The target, a TIGR04076 family protein from a Thermoproteota archaeon: MSPWWTTKFIIHLAAEMADVWVTVQRVSGSCPVHSEGDRFVLREGFALDSLGGSVCLHALLGMAALLWALGHGHSPEELSLGNPPLLACPDPGPPLSCGGRVLFRLEVRE

The starting design, a 75-residue minibinder: DDEEQRERQSRAQAKAFILFMAKVDKIAREIAAEAGDEELVPEIKREVLSKMLRMRLFPGVDPDFRREALEKFLQ

Computed backbone of the complex, before any changes:
């Protein structure tokens, strides 16, 4: 049985989350999933909208916490992500994955 | 420059972890104040922390850093 405060906690945590848009800025080498210009969005901190495309699972797992922090209003500067904020795919390399050569650009939008 | 990017992302994950814990503390204090029960603060923080560890939400954070930060957070 969950404690009585659990629902209240979740409501506070989810309140006023912004959407975080992800754009594939660069693909170096071979990537079976992503092409430059691909986009997807994390809506309200929990709902991934692929915009009709595929999203690399390894990339998503490597960025999920940062997407959450950005959606909660923490700036790229506060997170030391740079300007523009960029994340590399964490994969071990081709031919098994993107190889860490896919760069994603992050943008918080309302 | 792959090594530099990886280090930057690890630092960003550590910062996100700290910010998440700060958010948990703030919400716990708000709920406790609303209920008039300060004892709820450590209870909420422990329960949320337990769930966070099970979900592995911050995989890029150094385990020693995580352990030390969590110990301080639960004081």
């Amino acid at each position: 049985m969950s404690p009585w405060w659990t629902t209240k906690f979740i409501i506070h945590l989810a309140a006023e989350m912004a959407d975080v848009w992800v754009t594939v800025q660069r693909v170096s080498g071979s990537c079976p999933v992503h092409s430059e210009g691909d986009r997807f969005v994390l809506r309200e901190g929990f709902a991934l909208d692929s915009l009709g495309g595929s999203v690399c699972l390894h990339a998503l797992l490597g960025m999920a916490a940062l997407l959450w922090a950005l959606g909660h209003g923490h700036s790229p500067e506060e997170l030391s992500l740079g300007n523009p904020p960029l994340l590399a795919c964490p994969d071990p390399g081709p031919p098994l994955s993107c190889g860490g050569r896919v760069l994603f650009r992050l943008e918080v939008r309302e | 420059d792959d090594e530099e990017q990886r280090e930057r992302q690890s630092r960003a994950q550590a910062k996100a972890f700290i910010l998440f814990m700060a958010k948990v503390d703030k919400i716990a204090r708000e709920i406790a104040a609303e209920a008039g029960d300060e004892e709820l603060v450590p209870e909420i923080k422990r329960e949320v922390l337990s769930k966070m560890l099970r979900m592995r939400l911050f995989p890029g954070v150094d385990p020693d850093f995580r352990r030390e930060a969590l110990e301080k957070f639960l004081q």

The site has an aromatic helical stretch (Trp5, Phe9, His12), a helical patch running from Ala65 to His72, and a leucine-rich region from Leu79 to Ala88. The binder lays its first helix across all three, with its second helix beside the target's Trp4, Trp5 and Phe9. All structures and effects on binding here come from computation, not laboratory measurement.

Each candidate is made from, and compared with, the reference: the best design so far. Edited residues always belong to the binder.

## Position 43

Glu43, in the second helix, only grazes the target's Trp5. Is Glu43Phe a favourable change? It is predicted to be neutral, so the reference stays. The new ring rests against Trp5, and the binder's Ile31 reaches the target's Trp4, but this extra contact apparently adds little.

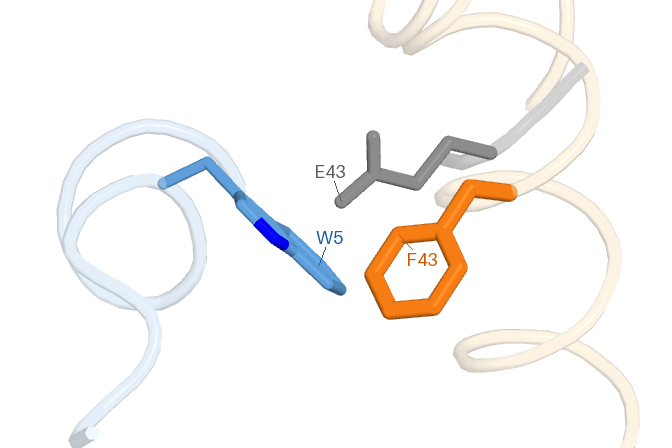
Glu43Phe beside Trp5, with the old side chain gray, the new one orange and target residues blue. Throughout, dashed lines are the polar contacts of just the one model drawn; the description keeps to bonds found in a majority of the models.

## Along the first helix

Gln5 hydrogen-bonds to the backbone of the target's Leu86, Arg8 lies against its Leu81, and Ile31 against its Lys8 and Phe9. Would ordering Gln5Trp + Arg8Ile + Ile31Trp give us a better binder? No, an equivalent one is predicted, and we keep the reference.

The tryptophan at 5 covers the target's Leu86, Ala88 and Leu103, and the one at 31 adds Trp5 and His12, while the new isoleucine hardly reaches the target. The binder's Glu30 and Glu34 lose their polar links to His12 and Lys8, so gains and losses may cancel.

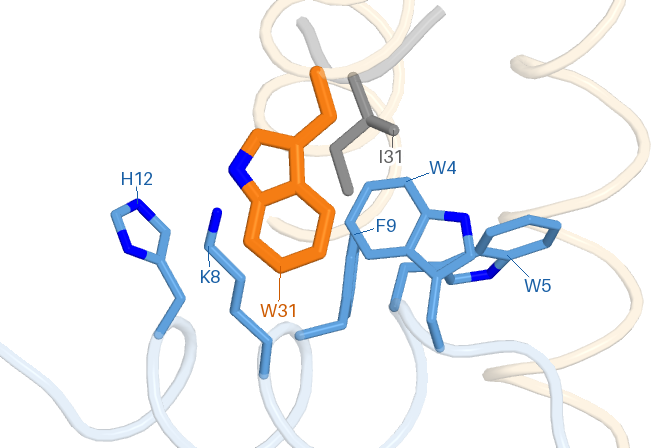
Ile31Trp among the target's Trp4, Trp5, Lys8, Phe9 and His12.

## Position 49

Leu49, in the second helix, has no lasting target contact. Does the Leu49Val variant hold on as well as before? Yes, and even better in the prediction, so it becomes the reference. Valine makes no contact either, and the binder's Arg8 leaves the target's Leu81. The contacts do not explain the gain.

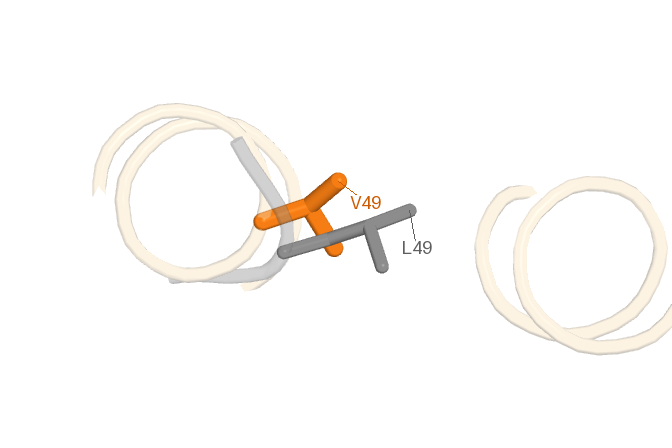
Leu49Val, with no target residue near enough to draw.

## Positions 21, 45 and 52

Met21, Lys45 and Met52 are helical residues with no steady hold on the target. Does Met21Leu + Lys45Arg + Met52Phe undermine the reference? No, it is predicted to keep pace, and is set aside. The replacements also stay clear of the target, though the binder's Pro59 picks up the target's Leu61.

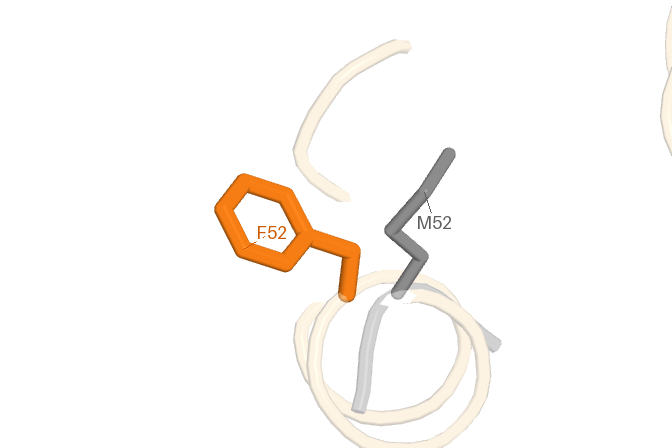
Met52Phe, with no target residue close enough to show.

## Positions 1, 13 and 21

Gln13, in the first helix, hydrogen-bonds to the target's Gly62 backbone and touches its Leu66; Asp1 and Met21 have no stable partner there. Is Asp1Gly + Gln13Asn + Met21Leu favourable? Yes, the prediction is favourable, and all three carry forward.

The shorter amide keeps glutamine's contacts, while the binder's Phe58 and Pro59 meet the target's Ala64 and Leu61. That loop may sit more snugly, but no single edit can take the credit.

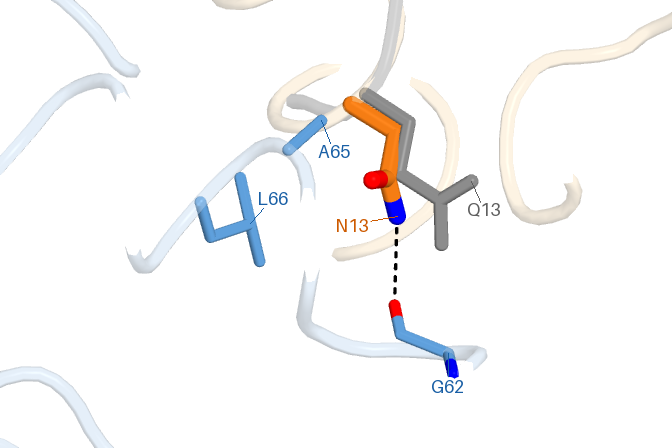
Gln13Asn near the target's Gly62, Ala65 and Leu66.

## Position 16

Ala16, in the first helix, sits against the target's Ala65. Would Ala16Met be worth ordering? No, we expect a worse binder and drop it. Methionine touches Ala65, Leu66 and Ala69, but the binder's Asn13 loses its hydrogen bond, and Phe20 and Phe58 let go of the target's Leu13 and Ala64. The long side chain probably crowds a close fit.

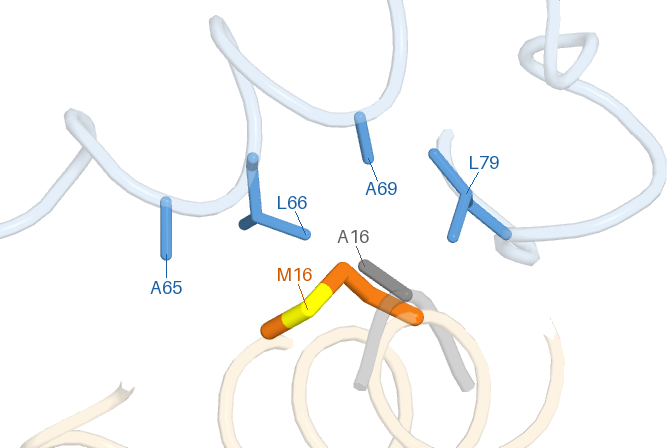
Ala16Met with the target's Ala65, Leu66, Ala69 and Leu79.

## Position 27

Ile27, in the first helix, nestles against the target's Phe9, His12 and Leu13. Does Ile27Val hold on as well? Yes, about as well in the model, and the reference stands. The smaller valine gives up Leu13, but the binder's Lys23 takes up that contact, perhaps compensating.

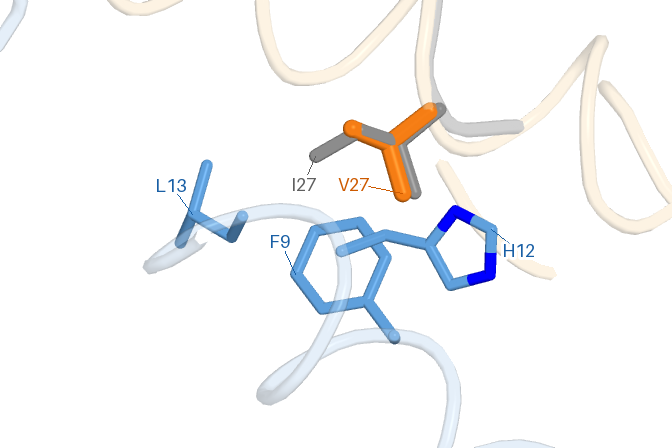
Ile27Val facing the target's Phe9, His12 and Leu13.

## Positions 5 and 56

Gln5 still bonds to the target's Leu86 backbone, while Arg56, in a loop, makes no regular contact. Does Gln5Leu + Arg56Gly undermine what the reference does well? No, it is predicted to build on it, and becomes the reference.

Leucine settles on the target's Ala88, and the binder's Arg6 and Arg8 gain hydrogen bonds to the backbones of Asp91 and Leu81. A nonpolar side chain plausibly suits this greasy strand, though the glycine may contribute too.

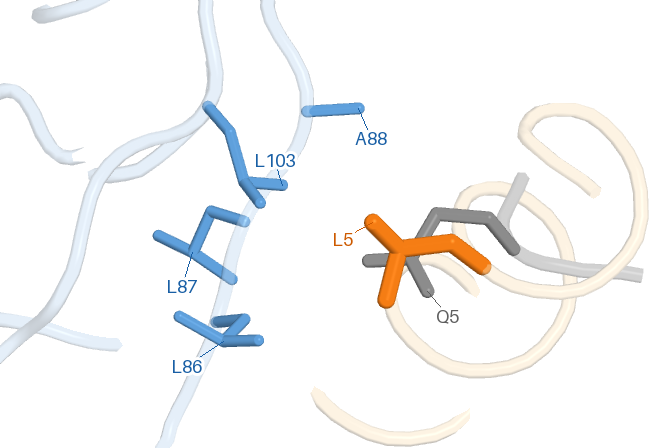
Gln5Leu beside the target's Leu86, Leu87, Ala88 and Leu103.

## Positions 27, 48 and 60

Ile27 meets the target's Phe9, His12 and Leu13, Val48 its Trp5 and Phe9, and the loop residue Gly60 brushes its Leu61 and Gly62. Is Ile27Trp + Val48Leu + Gly60Leu favourable? No, it is computed to be unfavourable, and is discarded.

Tryptophan keeps Phe9 but trades His12 and Leu13 for Trp68 and His72. Leu48 keeps valine's partners, Leu60 presses on Gly62, and the binder's Asn13 loses its contacts. The combined bulk may displace the first helix.

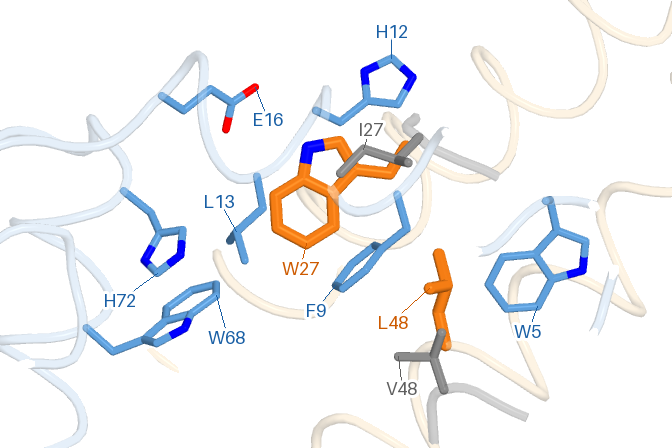
Ile27Trp + Val48Leu amid the target's Trp5, Phe9, His12, Leu13, Trp68 and His72.

## Position 60

Gly60 only skims the target's Leu61 and Gly62. Would ordering Gly60Ala alone get us a better binder? No, a worse one is predicted, so glycine stays. The methyl group meets Gly62, but the binder's Phe58 loses the target's Ala64 and Trp68, and Ala16 loses Leu66. Adding a side chain may shift the loop.

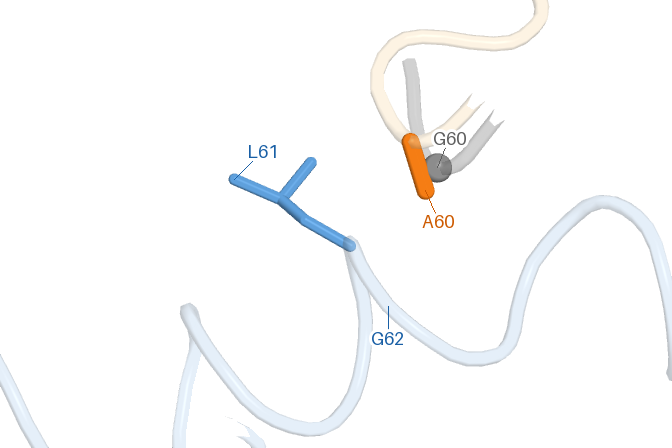
Gly60Ala next to the target's Leu61 and Gly62.

## Positions 18, 60 and 74

Gly60 has the same faint contacts, while Ile18 and Leu74, in the first and third helices, have no steady ones. Does Ile18Leu + Gly60Ala + Leu74Phe hold on as well? Yes, the model has it holding better, and it is our new reference.

Ala60 touches Gly62 with the same losses as before, but the binder's Lys23 now forms a salt bridge with the target's Glu16 and a hydrogen bond to its His72 backbone. Since Gly60Ala alone fared worse, one or both companions probably matter, perhaps through packing within the binder, as neither contacts the target.

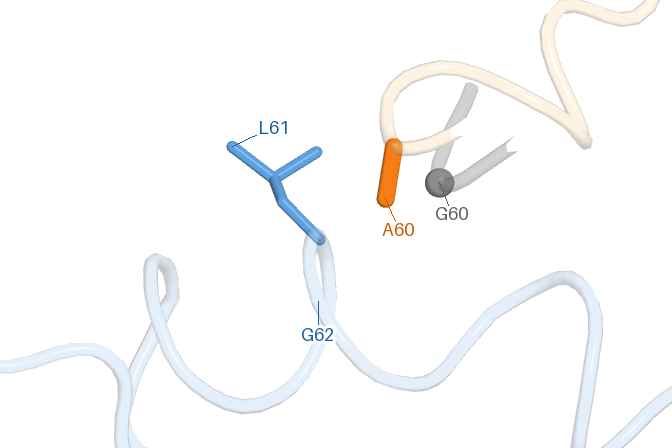
Gly60Ala in this combination, with the target's Leu61 and Gly62.

## Positions 2, 5 and 44

Asp2 forms a salt bridge with the target's Arg101, Leu5 lies on its Ala88, and Ile44 on its Trp5 and Phe9. Does Asp2Glu + Leu5Phe + Ile44Val undermine the reference? Yes, severely in the prediction, and it is dropped.

Each replacement keeps those partners, and Phe5 adds Leu86. However, the binder's Lys23 loses its His72 hydrogen bond and His74 contact, and Glu43 its bond to Trp5. These indirect losses may be the cost; we cannot tell which edit causes them.

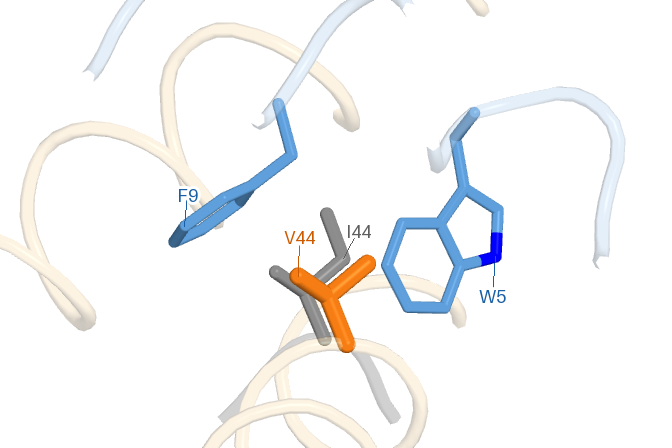
Ile44Val against the target's Trp5 and Phe9.

## Position 41

Val41, in the second helix, has no settled target contact. Is Val41Ile favourable? It is predicted neither to help nor to harm, so valine stays. Isoleucine also remains off the interface, where its extra carbon seems to matter little.

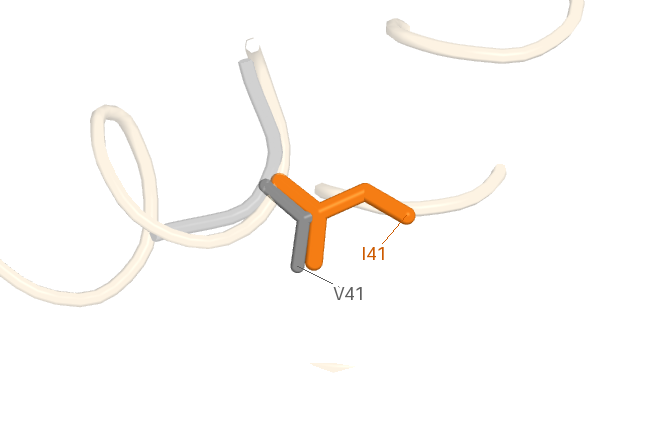
Val41Ile, with no target residue within drawing range.

## Positions 27 and 30

Ile27 lies on the target's Phe9, His12 and Leu13, and Glu30 touches and hydrogen-bonds to His12. Would ordering Ile27Gln + Glu30Lys pay off? No, the prediction is a far worse binder, which we leave behind.

Glutamine bonds to His12 but loses Leu13, lysine finds no partner, and the binder's Lys23 again loses its His72 bond and His74 contact. An amide may suit this largely nonpolar patch poorly, though the charge reversal could share the blame.

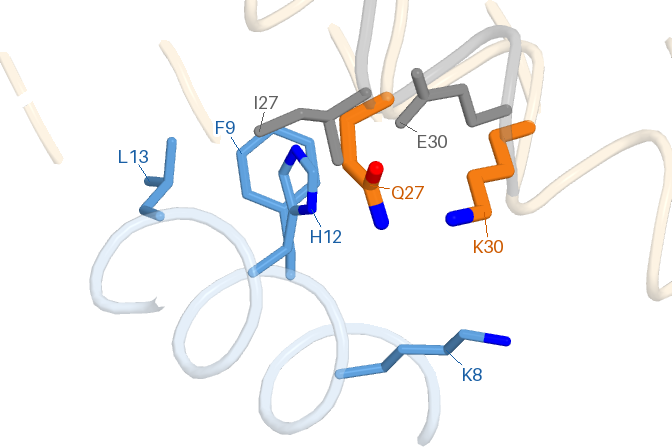
Ile27Gln + Glu30Lys near the target's Lys8, Phe9, His12 and Leu13.

## Positions 2, 14 and 52

Asp2 pairs with the target's Arg101, Ala14 has no steady contact, and Met52 now leans on the target's Trp68. Does Asp2Ser + Ala14Arg + Met52Ala hold on as well? No, it is expected to hold less well, and the reference remains. Serine scarcely reaches Arg101, and neither Arg14 nor Ala52 engages the target. Losing the salt bridge, the Trp68 contact or both could account for it.

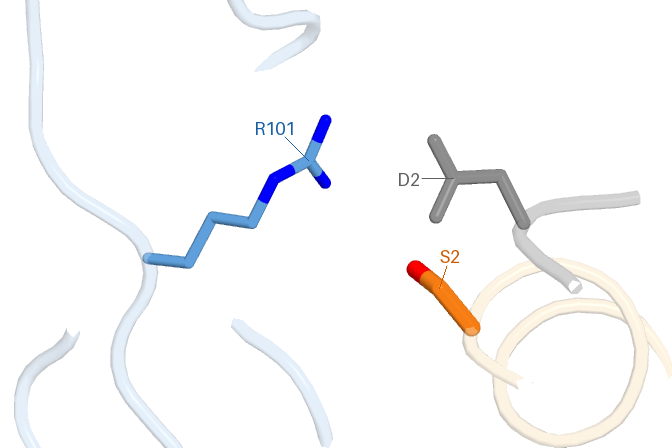
Asp2Ser beside the target's Arg101.

## Positions 30 and 47

Glu30 bonds to the target's His12, and Glu47, in the second helix, rests on its Trp5. Does Glu30Ala + Glu47Lys undermine the reference? Yes, in the prediction it does, so both glutamates stay. Lysine still touches Trp5, but the binder's Glu43 loses its bond to that ring, and alanine barely reaches His12. The missing hydrogen bonds are a plausible cause.

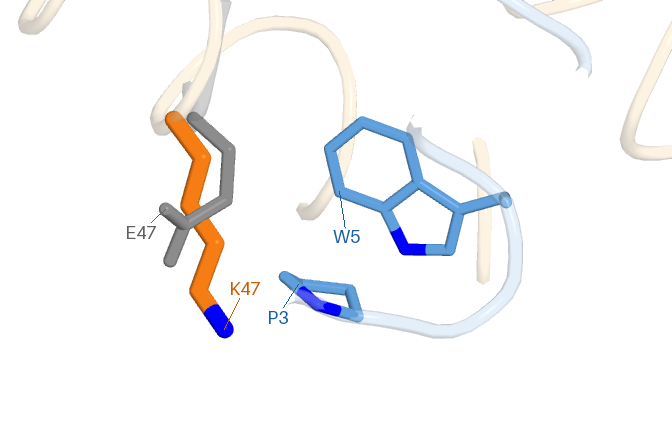
Glu47Lys near the target's Pro3 and Trp5.

## Position 27 revisited

Ile27 still contacts the target's Phe9, His12 and Leu13, but the reference has changed since we tried valine. Is Ile27Val favourable here? No, it is predicted to be strongly unfavourable, and isoleucine stays.

Valine again loses Leu13, and this time the binder's Lys23 also parts from the target's His72 and His74. Isoleucine may support lysine's newer arrangement, which would explain why a once neutral edit is now costly.

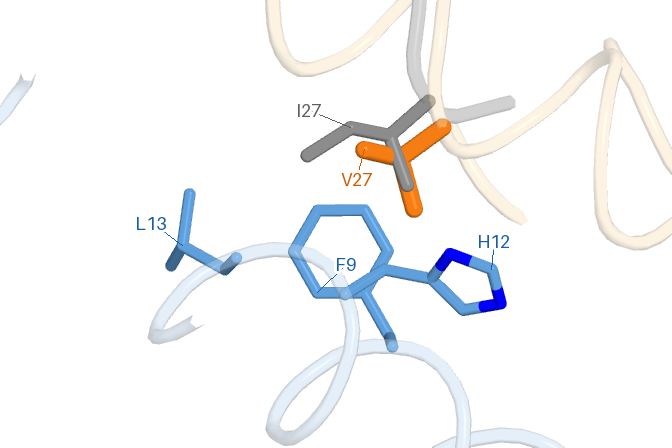
Ile27Val on the current reference, with the target's Phe9, His12 and Leu13.

## Position 59

Pro59, in the loop, touches the target's Leu61. Would ordering Pro59Ala give us a better binder? Yes, a better one is predicted, and it becomes the reference. Alanine makes no lasting contact, and the binder's Asn13 and Leu19 lose their links to Gly62 and Glu78, but Phe58 regains the target's Trp68. Removing proline's rigid ring may let the loop settle there.

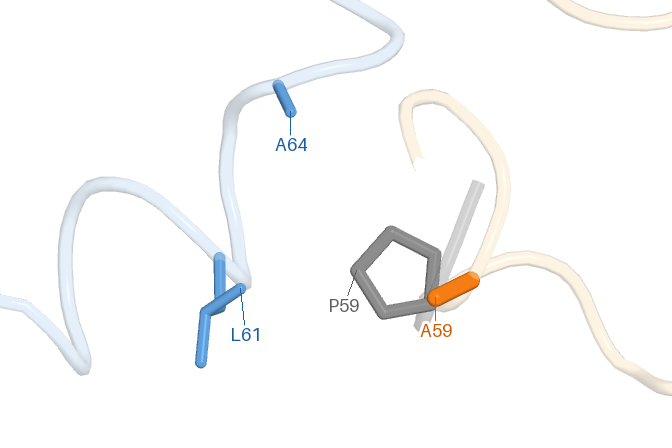
Pro59Ala near the target's Leu61 and Ala64.

## What the target favours

That last candidate is the best overall, predicted to bind far better than the start, with a confidently modelled interface. It carries Asp1Gly + Gln5Leu + Gln13Asn + Ile18Leu + Met21Leu + Leu49Val + Arg56Gly + Pro59Ala + Gly60Ala + Leu74Phe.

Its sequence: GDEELRERQSRANAKAFLLFLAKVDKIAREIAAEAGDEELVPEIKREVVSKMLRMGLFAAVDPDFRREALEKFFQ

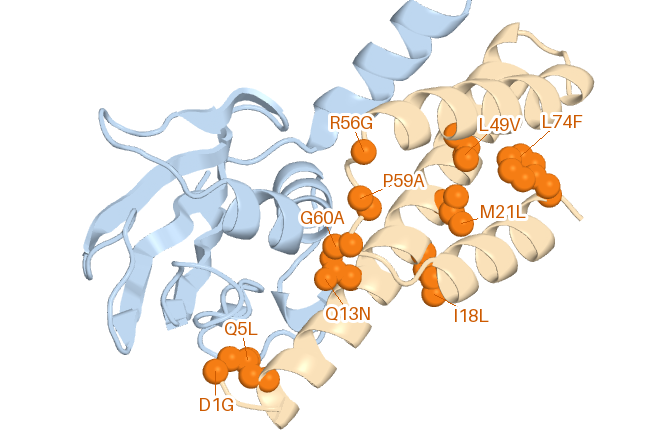
The final complex, with the target pale blue, the binder pale orange and side chains that differ from the start as orange spheres.

The predictions favour a nonpolar face along the binder's first two helices. Val24, Ile27, Ile31, Ile44 and Val48 surround the target's Phe9, while Phe20, Met52, Leu57 and Phe58 cover its Trp68. Leu5 suits the strand at Leu86 and Ala88, and position 16 prefers a small alanine opposite Ala65. The favoured polar anchors are the binder's Lys23, reaching Glu16 and the His72 backbone, and Glu30, bonded to His12.

They argue against enlarging Ala16, replacing Ile27 in the mature interface, and combinations that remove Glu30 or loosen Lys23. Extra aromatic contact brings no predicted gain by itself, whereas edits away from the target can, and an edit's value depends on the design that receives it.